Interviewer: How does a binder grip a site where an exposed strand edge and greasy aromatic rings lie among charged side chains? That is the problem posed by endoribonuclease YbeY from Burkholderiales.

The target sequence is: MATELSLSVQYGVADARLPRWRLRRWVQYALAGAAGDGHAGLAGAELGLRLVGLAEGRRLNREFRGRDYATNVLTFEYGTGPDGVARGDIVVCVPVLAREAREQRKTLLDHAAHLTVHGTLHALGYDHIKAGEARRMEALETAVLARMGIADPYLAA

The starting minibinder, of 77 residues, is: MENEEILFEEEVIVSDSDGSEPRIAKVVFYASGKLVVKTKPAGSDEPYREKVLKNEVTARLAKEKGLRHLIFLFLQV

Computed backbone of the complex, before any changes:
Amino acid sequence: MATELSLSVQYGVADARLPRWRLRRWVQYALAGAAGDGHAGLAGAELGLRLVGLAEGRRLNREFRGRDYATNVLTFEYGTGPDGVARGDIVVCVPVLAREAREQRKTLLDHAAHLTVHGTLHALGYDHIKAGEARRMEALETAVLARMGIADPYLAA
Amino acid sequence: MENEEILFEEEVIVSDSDGSEPRIAKVVFYASGKLVVKTKPAGSDEPYREKVLKNEVTARLAKEKGLRHLIFLFLQV
């Protein structure tokens, strides 16, 4: 039984390589992976995804995390309601994403897919702060990306 | 003394991808149009650090566009 997805995509910055259908595809793959991993039983996911530039990314990170720099992905986890719907927002900073892709010698699309899947899993409540939880989340990310034909992001180091 | 009616209150866990400690944010929206964001490190006994993000135009837009995306709307000023 598939998780129902309501995804709102907002473009604080435009990027022709990141159309709505591609972003939705990546989120759908992440939801399917989570369902197979133990998030079975979610009635749905209501997610916002916003693409931002450096100024907005920095402002959001400062306002909500107290860090005065633009980070690559910022995730707002609202939790799962009594209706069984997980809610969250994901903010992707496109200039940071593009810089990281160059530095790690990845395509922009592969790196964007990774960050979008990563943010989606965080919005669903996955955590990678403790080592055991980090290994589980990274394994799931790698499996999801592999289903899309994208190389393991944790081997490219 | 606080007389303002709370219209909306939400707890949000905010994290990034680099493994930084996540933070809890309490977002409180008052009938007056005031928006307050209180944050602290997740799992911490530290007091919340409070910031008032009041803007009557932003608050009106948030009501018009729905609460789910409130944080994005309130930070586009």

Designer: The binder pairs its first strand with the backbone of target Thr75 and Glu77, and sets valines against target Phe64, Phe76 and Tyr78. Every structure and change in binding here is predicted, not measured.

Interviewer: The first design combines I13M, E21K, L53M and R68L. Binder Ile13 pairs with target Glu77, while the others only graze the target. Is my colleague right to expect poorer binding?

Designer: No, predicted binding is comparable, so the starting design stays. Binder Met13 keeps the backbone hydrogen bond, which probably depends little on the side chain, and Met53 rests against target Glu63.

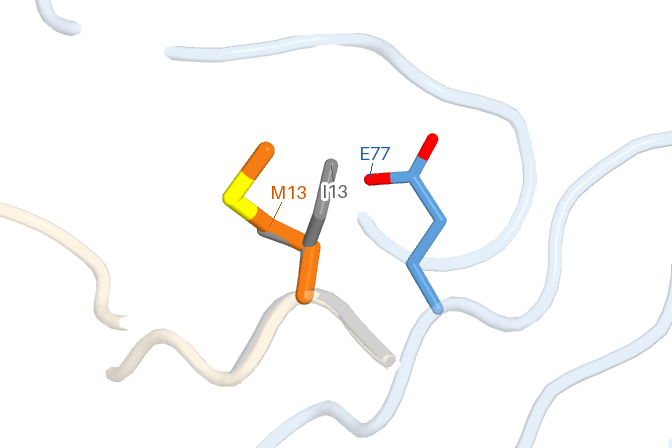
I13M beside target Glu77, with the old side chain gray, the new one orange and target residues blue. Here and below, any dashes link polar atoms that lie close in one sampled model; some don't hold up in repeat predictions, and the text doesn't count them.

Interviewer: Do E21D, P22L and A25E improve complementarity? In a binder loop, Glu21 skims target Arg65 and Pro22 meets target Ile129; second-strand Ala25 touches target Phe64.

Designer: No, predicted binding worsens greatly, and no reliable pose emerges. A carboxylate against an aromatic face may be costly, though losing the rigid proline could also matter.

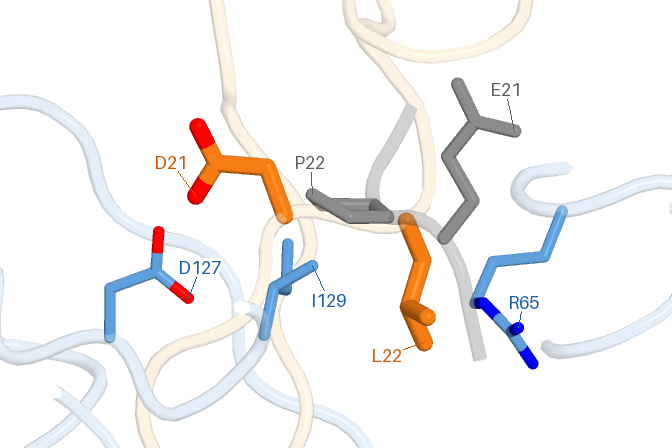
E21D and P22L laid onto the earlier pose, near target Arg65, Asp127 and Ile129.

Interviewer: How does V14L look? The binder's first-strand Val14 nestles among target Phe64, Arg65 and Phe76.

Designer: Poor; modelled binding deteriorates. The binder's placement becomes uncertain, so I can only infer that this space suits a compact, strand-favoring valine better than leucine.

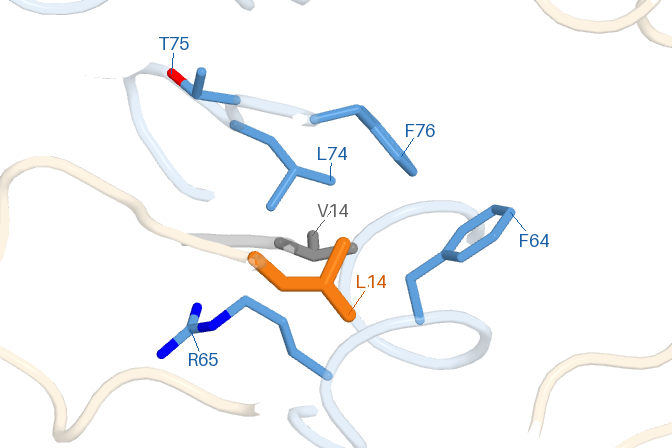
V14L among target Phe64, Arg65 and Phe76.

Interviewer: F72L replaces a ring on the binder's second helix that touches target Gln10. Does it weaken binding, as my colleague thinks?

Designer: No, the prediction is about the same. Binder Leu72 also reaches target Gly48, Arg50 and Asp89, but without evident benefit, and it is not kept.

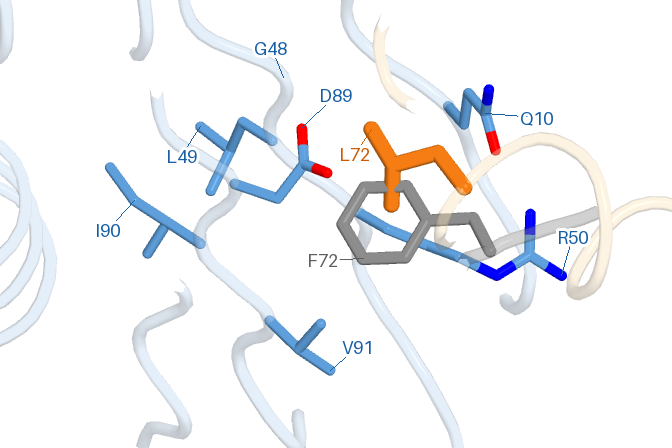
F72L near target Gln10, Gly48, Arg50 and Asp89.

Interviewer: Do R23V, R68Y and I71F improve the fit? Binder Arg23, on the second strand, lies against target Arg65. On the second helix, Arg68 brushes target Tyr78 and Ile71 meets target Phe76.

Designer: No, computed binding is essentially unchanged. Val23 retains target Arg65, Tyr68 meets target Tyr78 and Arg87, and Phe71 touches target Phe64, perhaps trading one patch of packing for another.

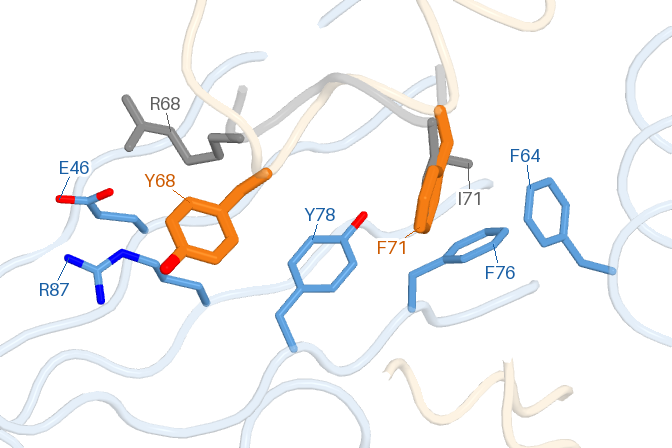
I71F and R68Y with target Phe64, Phe76, Tyr78 and Arg87.

Interviewer: How does S17H look with R23Y, R68Y and F72L? Binder loop residue Ser17 hydrogen-bonds to target Asn72 and touches target His118; the other positions start as before.

Designer: Unremarkable, with predicted binding unchanged. His17 spreads onto target His114 and Leu115 but loses that hydrogen bond, while Tyr23 bonds to the backbone of target Arg65. Gains and losses may cancel.

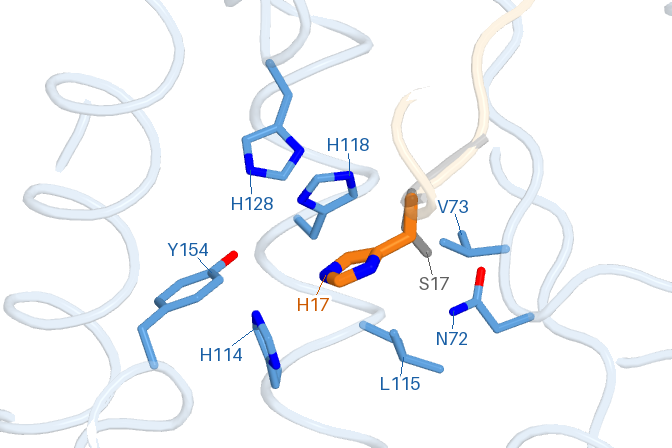
S17H near target Asn72, His114, Leu115 and His118.

Interviewer: S15Q and R68E change binder Ser15, which pairs with target Thr75, and the lightly engaged Arg68. Is binding poorer, as my colleague suspects?

Designer: Yes, it is predicted to be weaker, with no dependable pose. Glutamine might crowd the paired strands, or glutamate might repel target Glu46 and Asp89.

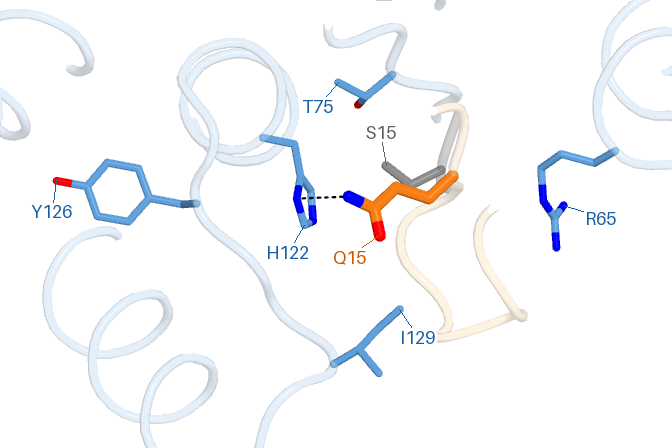
S15Q near target Thr75 and His122.

Interviewer: Do I13R and I71R improve complementarity? These binder isoleucines rest on target Glu77 and Phe76, respectively.

Designer: Yes, predicted binding improves, making this the best design so far. Arg13 keeps the strand pairing and adds a salt bridge to target Asp127, while Arg71 hydrogen-bonds to target Ser8. The charge pairing plausibly helps, but neither mutation is isolated.

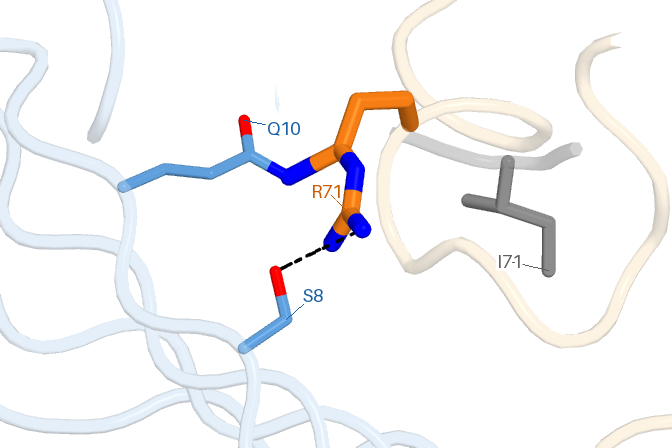
I71R near target Ser8 and Gln10, with the old binder laid onto the new pose.

Interviewer: With both arginines carried forward, how does R49N look? Binder Arg49, on the fourth strand, has no lasting target contact.

Designer: Neutral in the prediction, and not kept. Asparagine makes no steady contact either.

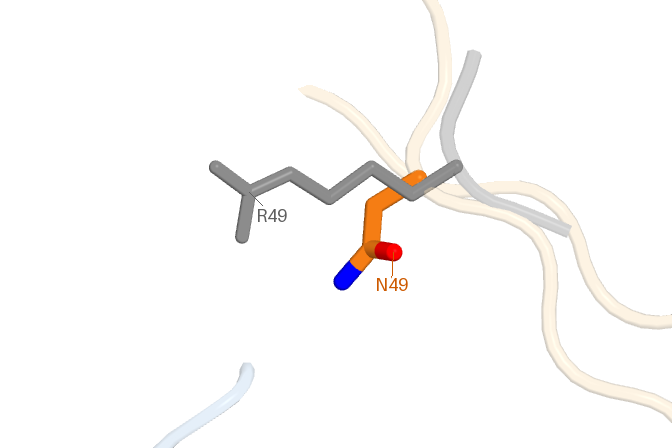
R49N, with no target residue close enough to draw.

Interviewer: K65D reverses a charge in a binder loop that sits clear of the target. My colleague expects weaker binding; do you?

Designer: No, computed binding is comparable, probably because aspartate also stays clear. The best design so far stands.

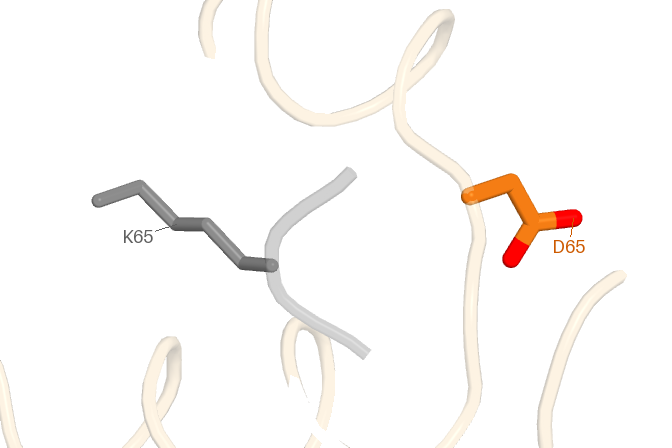
K65D, with the old binder laid onto the new pose and no target residue within drawing range.

Interviewer: Do R23V, R49N, L61E and Q76K improve the interface? Binder Arg23 touches target Arg65, and Gln76, near the chain's end, grazes target Arg50. Binder Arg49 and first-helix Leu61 make no steady contact.

Designer: Yes, modelled binding improves, and all four carry forward. Their own contacts hardly change and don't explain it. Elsewhere, binder Ser15 gains target His122, and binder Leu70 gains target Phe64 and Phe76, while some loop contacts disappear.

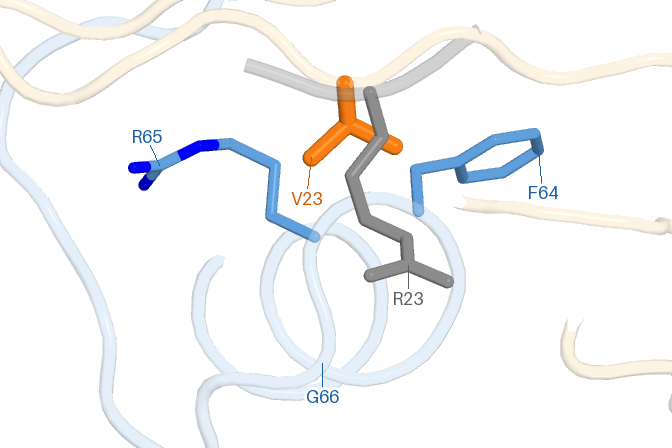
R23V beside target Phe64, Arg65 and Gly66.

Interviewer: How do S20Y, P22V, L53Y and R71K look? Binder Ser20 hydrogen-bonds to target Arg65, Pro22 touches target Ile129, and fourth-strand Leu53 covers target Glu63 and Phe64. Arg71 now engages target Leu47 and Asp89.

Designer: Poor; predicted binding deteriorates and the binder shifts. Its Tyr20 and Lys71 hold no steady contacts, and Tyr53 misses target Phe64. Any of these losses could contribute.

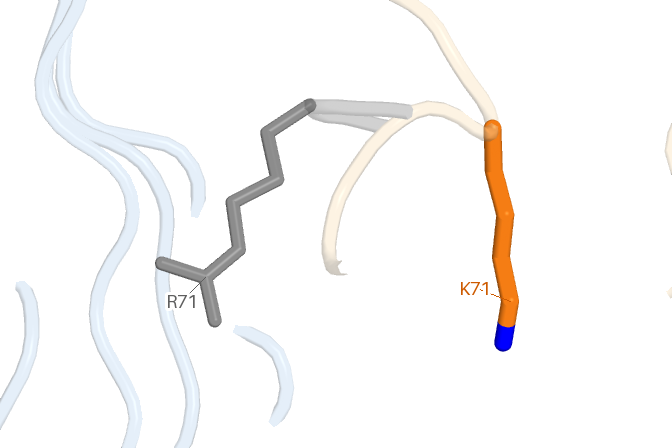
R71K, with the old binder laid onto the new pose and no target residue near enough to show.

Interviewer: E21V and K54D alter binder loop residues with little or no contact, and F74I replaces a second-helix ring that skims target Arg50, Glu56 and Leu60. Is my colleague right that binding suffers?

Designer: No, this design is predicted to bind more strongly, and all three are kept. Ile74 settles against target Phe76, a hydrophobic match that may help, although the loop charges change too.

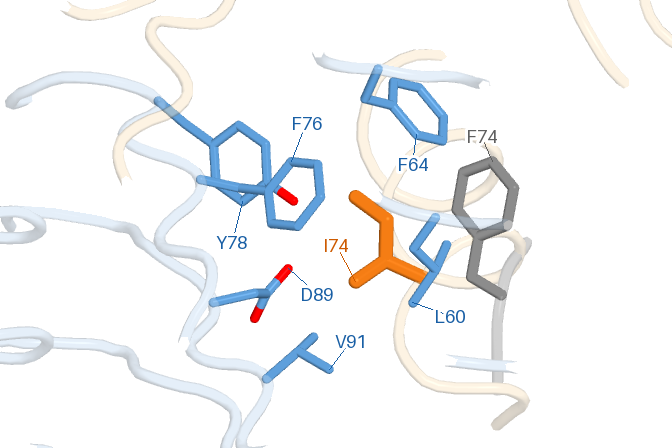
F74I near target Leu60, Phe64 and Phe76.

Interviewer: Do E10L and K65D improve complementarity? Neither the binder's first-strand Glu10 nor its Lys65 now has a steady partner on the target.

Designer: Yes, computed binding improves, and both carry forward. Leu10 lies against target Tyr78, while binder Asp65 stays unengaged. Since K65D alone is neutral in an earlier design, leucine covering the ring is the likelier cause.

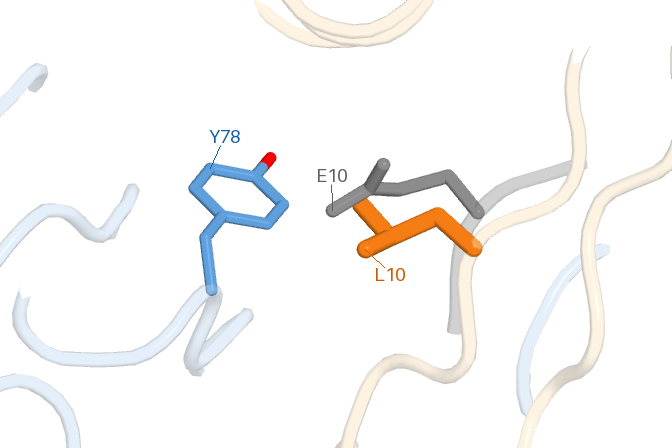
E10L beside target Tyr78.

Interviewer: How do S15T and P22V look? Binder Ser15 contacts target Thr75 and His122, and Pro22 still meets target Ile129.

Designer: Unremarkable; predicted binding holds level, and neither is kept. Thr15 preserves the strand pairing and Val22 the packing, suggesting that modest replacements are tolerated.

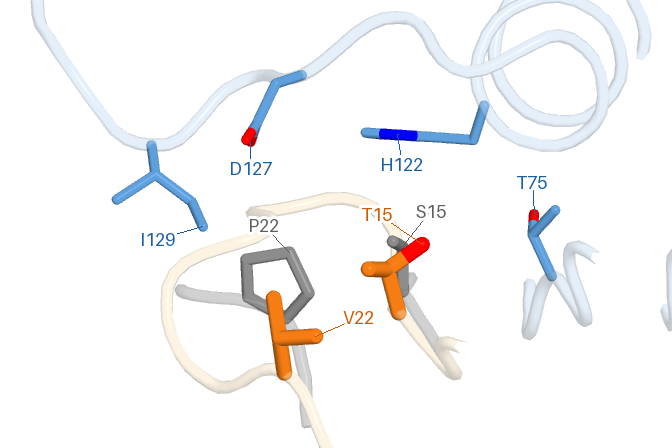
S15T and P22V near target Thr75, His122 and Ile129.

Interviewer: S15L changes that same serine, and I74H replaces an isoleucine now touching target Phe64 and Phe76. Does binding fall, as my colleague believes?

Designer: Yes, the predicted drop is large, and the pose moves. Leu15 keeps its backbone bond, but His74 leaves the rings for target Arg50. Lost hydrophobic packing, added bulk at binder position 15, or both may be responsible.

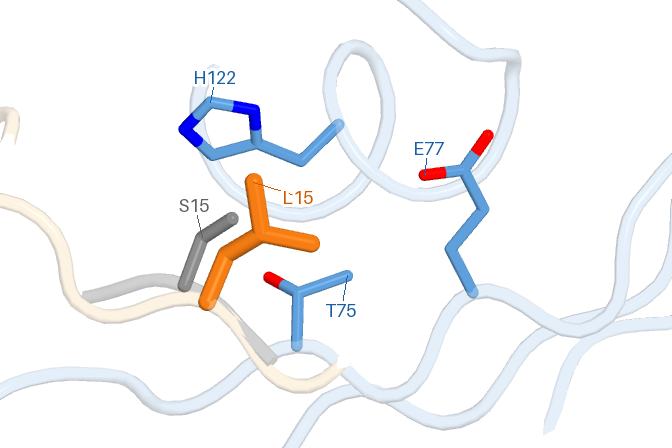
S15L near target Thr75, Glu77 and His122.

Interviewer: Does L73F improve the fit? Binder Leu73, on the second helix, only brushes target Arg59 and Leu60.

Designer: Yes, modelled binding improves, giving a new best design so far. Phe73 reaches target Phe64, as does binder Leu53, so the larger side chain probably helps enclose that ring.

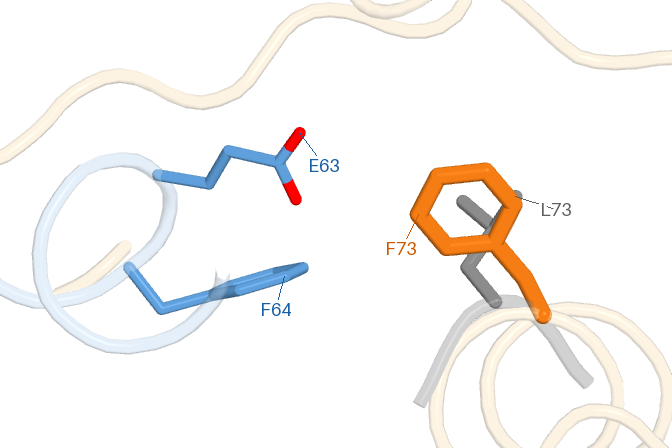
L73F beside target Glu63 and Phe64.

Interviewer: How does L75S look? On the same helix, binder Leu75 lies over target Gly48 and Asp89 and makes a backbone hydrogen bond with target Arg50.

Designer: Very poor; predicted binding deteriorates sharply. Serine keeps the hydrogen bond but loses the packing. Glycine has no side chain, so leucine's bulk likely fills the space above it.

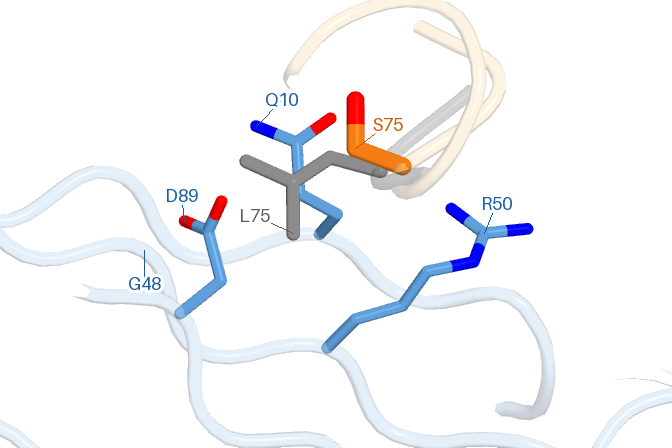
L75S near target Gly48, Arg50 and Asp89.

Interviewer: L53Y and I74K replace binder residues that share target Phe64 and also touch target Glu63 and Phe76, respectively. Is my colleague right to expect poorer binding?

Designer: Yes, far poorer in the prediction, with the binder displaced. Tyr53 hydrogen-bonds to target Glu63, while Lys74 finds no stable partner. Burying lysine among rings is probably costly, though the tyrosine may share the blame.

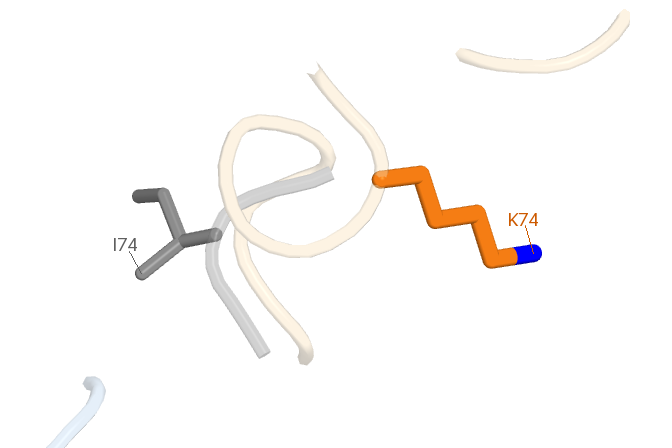
I74K, with the old binder laid onto the new pose and no target residue close enough to draw.

Interviewer: Which design is best overall?

Designer: The one completed by L73F, which also carries E10L, I13R, E21V, R23V, R49N, K54D, L61E, K65D, I71R, F74I and Q76K. It is predicted to bind far better than the start, with a confidently modelled interface.

Its sequence is: MENEEILFELEVRVSDSDGSVPVIAKVVFYASGKLVVKTKPAGSDEPYNEKVLDNEVTAREAKEDGLRHLRFFILKV

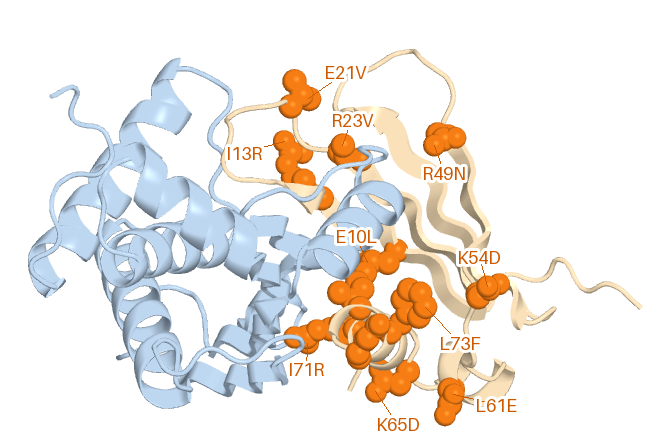
The final complex, with the target pale blue, the binder pale orange and side chains that differ from the start as orange spheres.

Interviewer: What does this target want from a binder?

Designer: The predictions favor a paired strand surrounded by hydrophobic packing. Binder positions 13 and 15 bond to the backbone of target Glu77 and Thr75. Binder Leu10, Val12, Val14, Leu53, Phe73 and Ile74 cover the target patch of Phe64, Phe76 and Tyr78, while Leu75 covers target Gly48.

Around that core, the favored design matches polar partners. Binder Arg13 pairs with target Asp127, Asp16 with target Arg65, and Ser17 with target Asn72. Binder Arg71 ends up bridging target Glu46 and Asp89, though its partners vary between designs.

The clearest things to avoid are leucine at binder position 14 and a small polar residue at 75. Less certainly, because the mutations come in groups, the predictions favor keeping position 15 small, 25 uncharged, 53 leucine rather than tyrosine, and 74 nonpolar.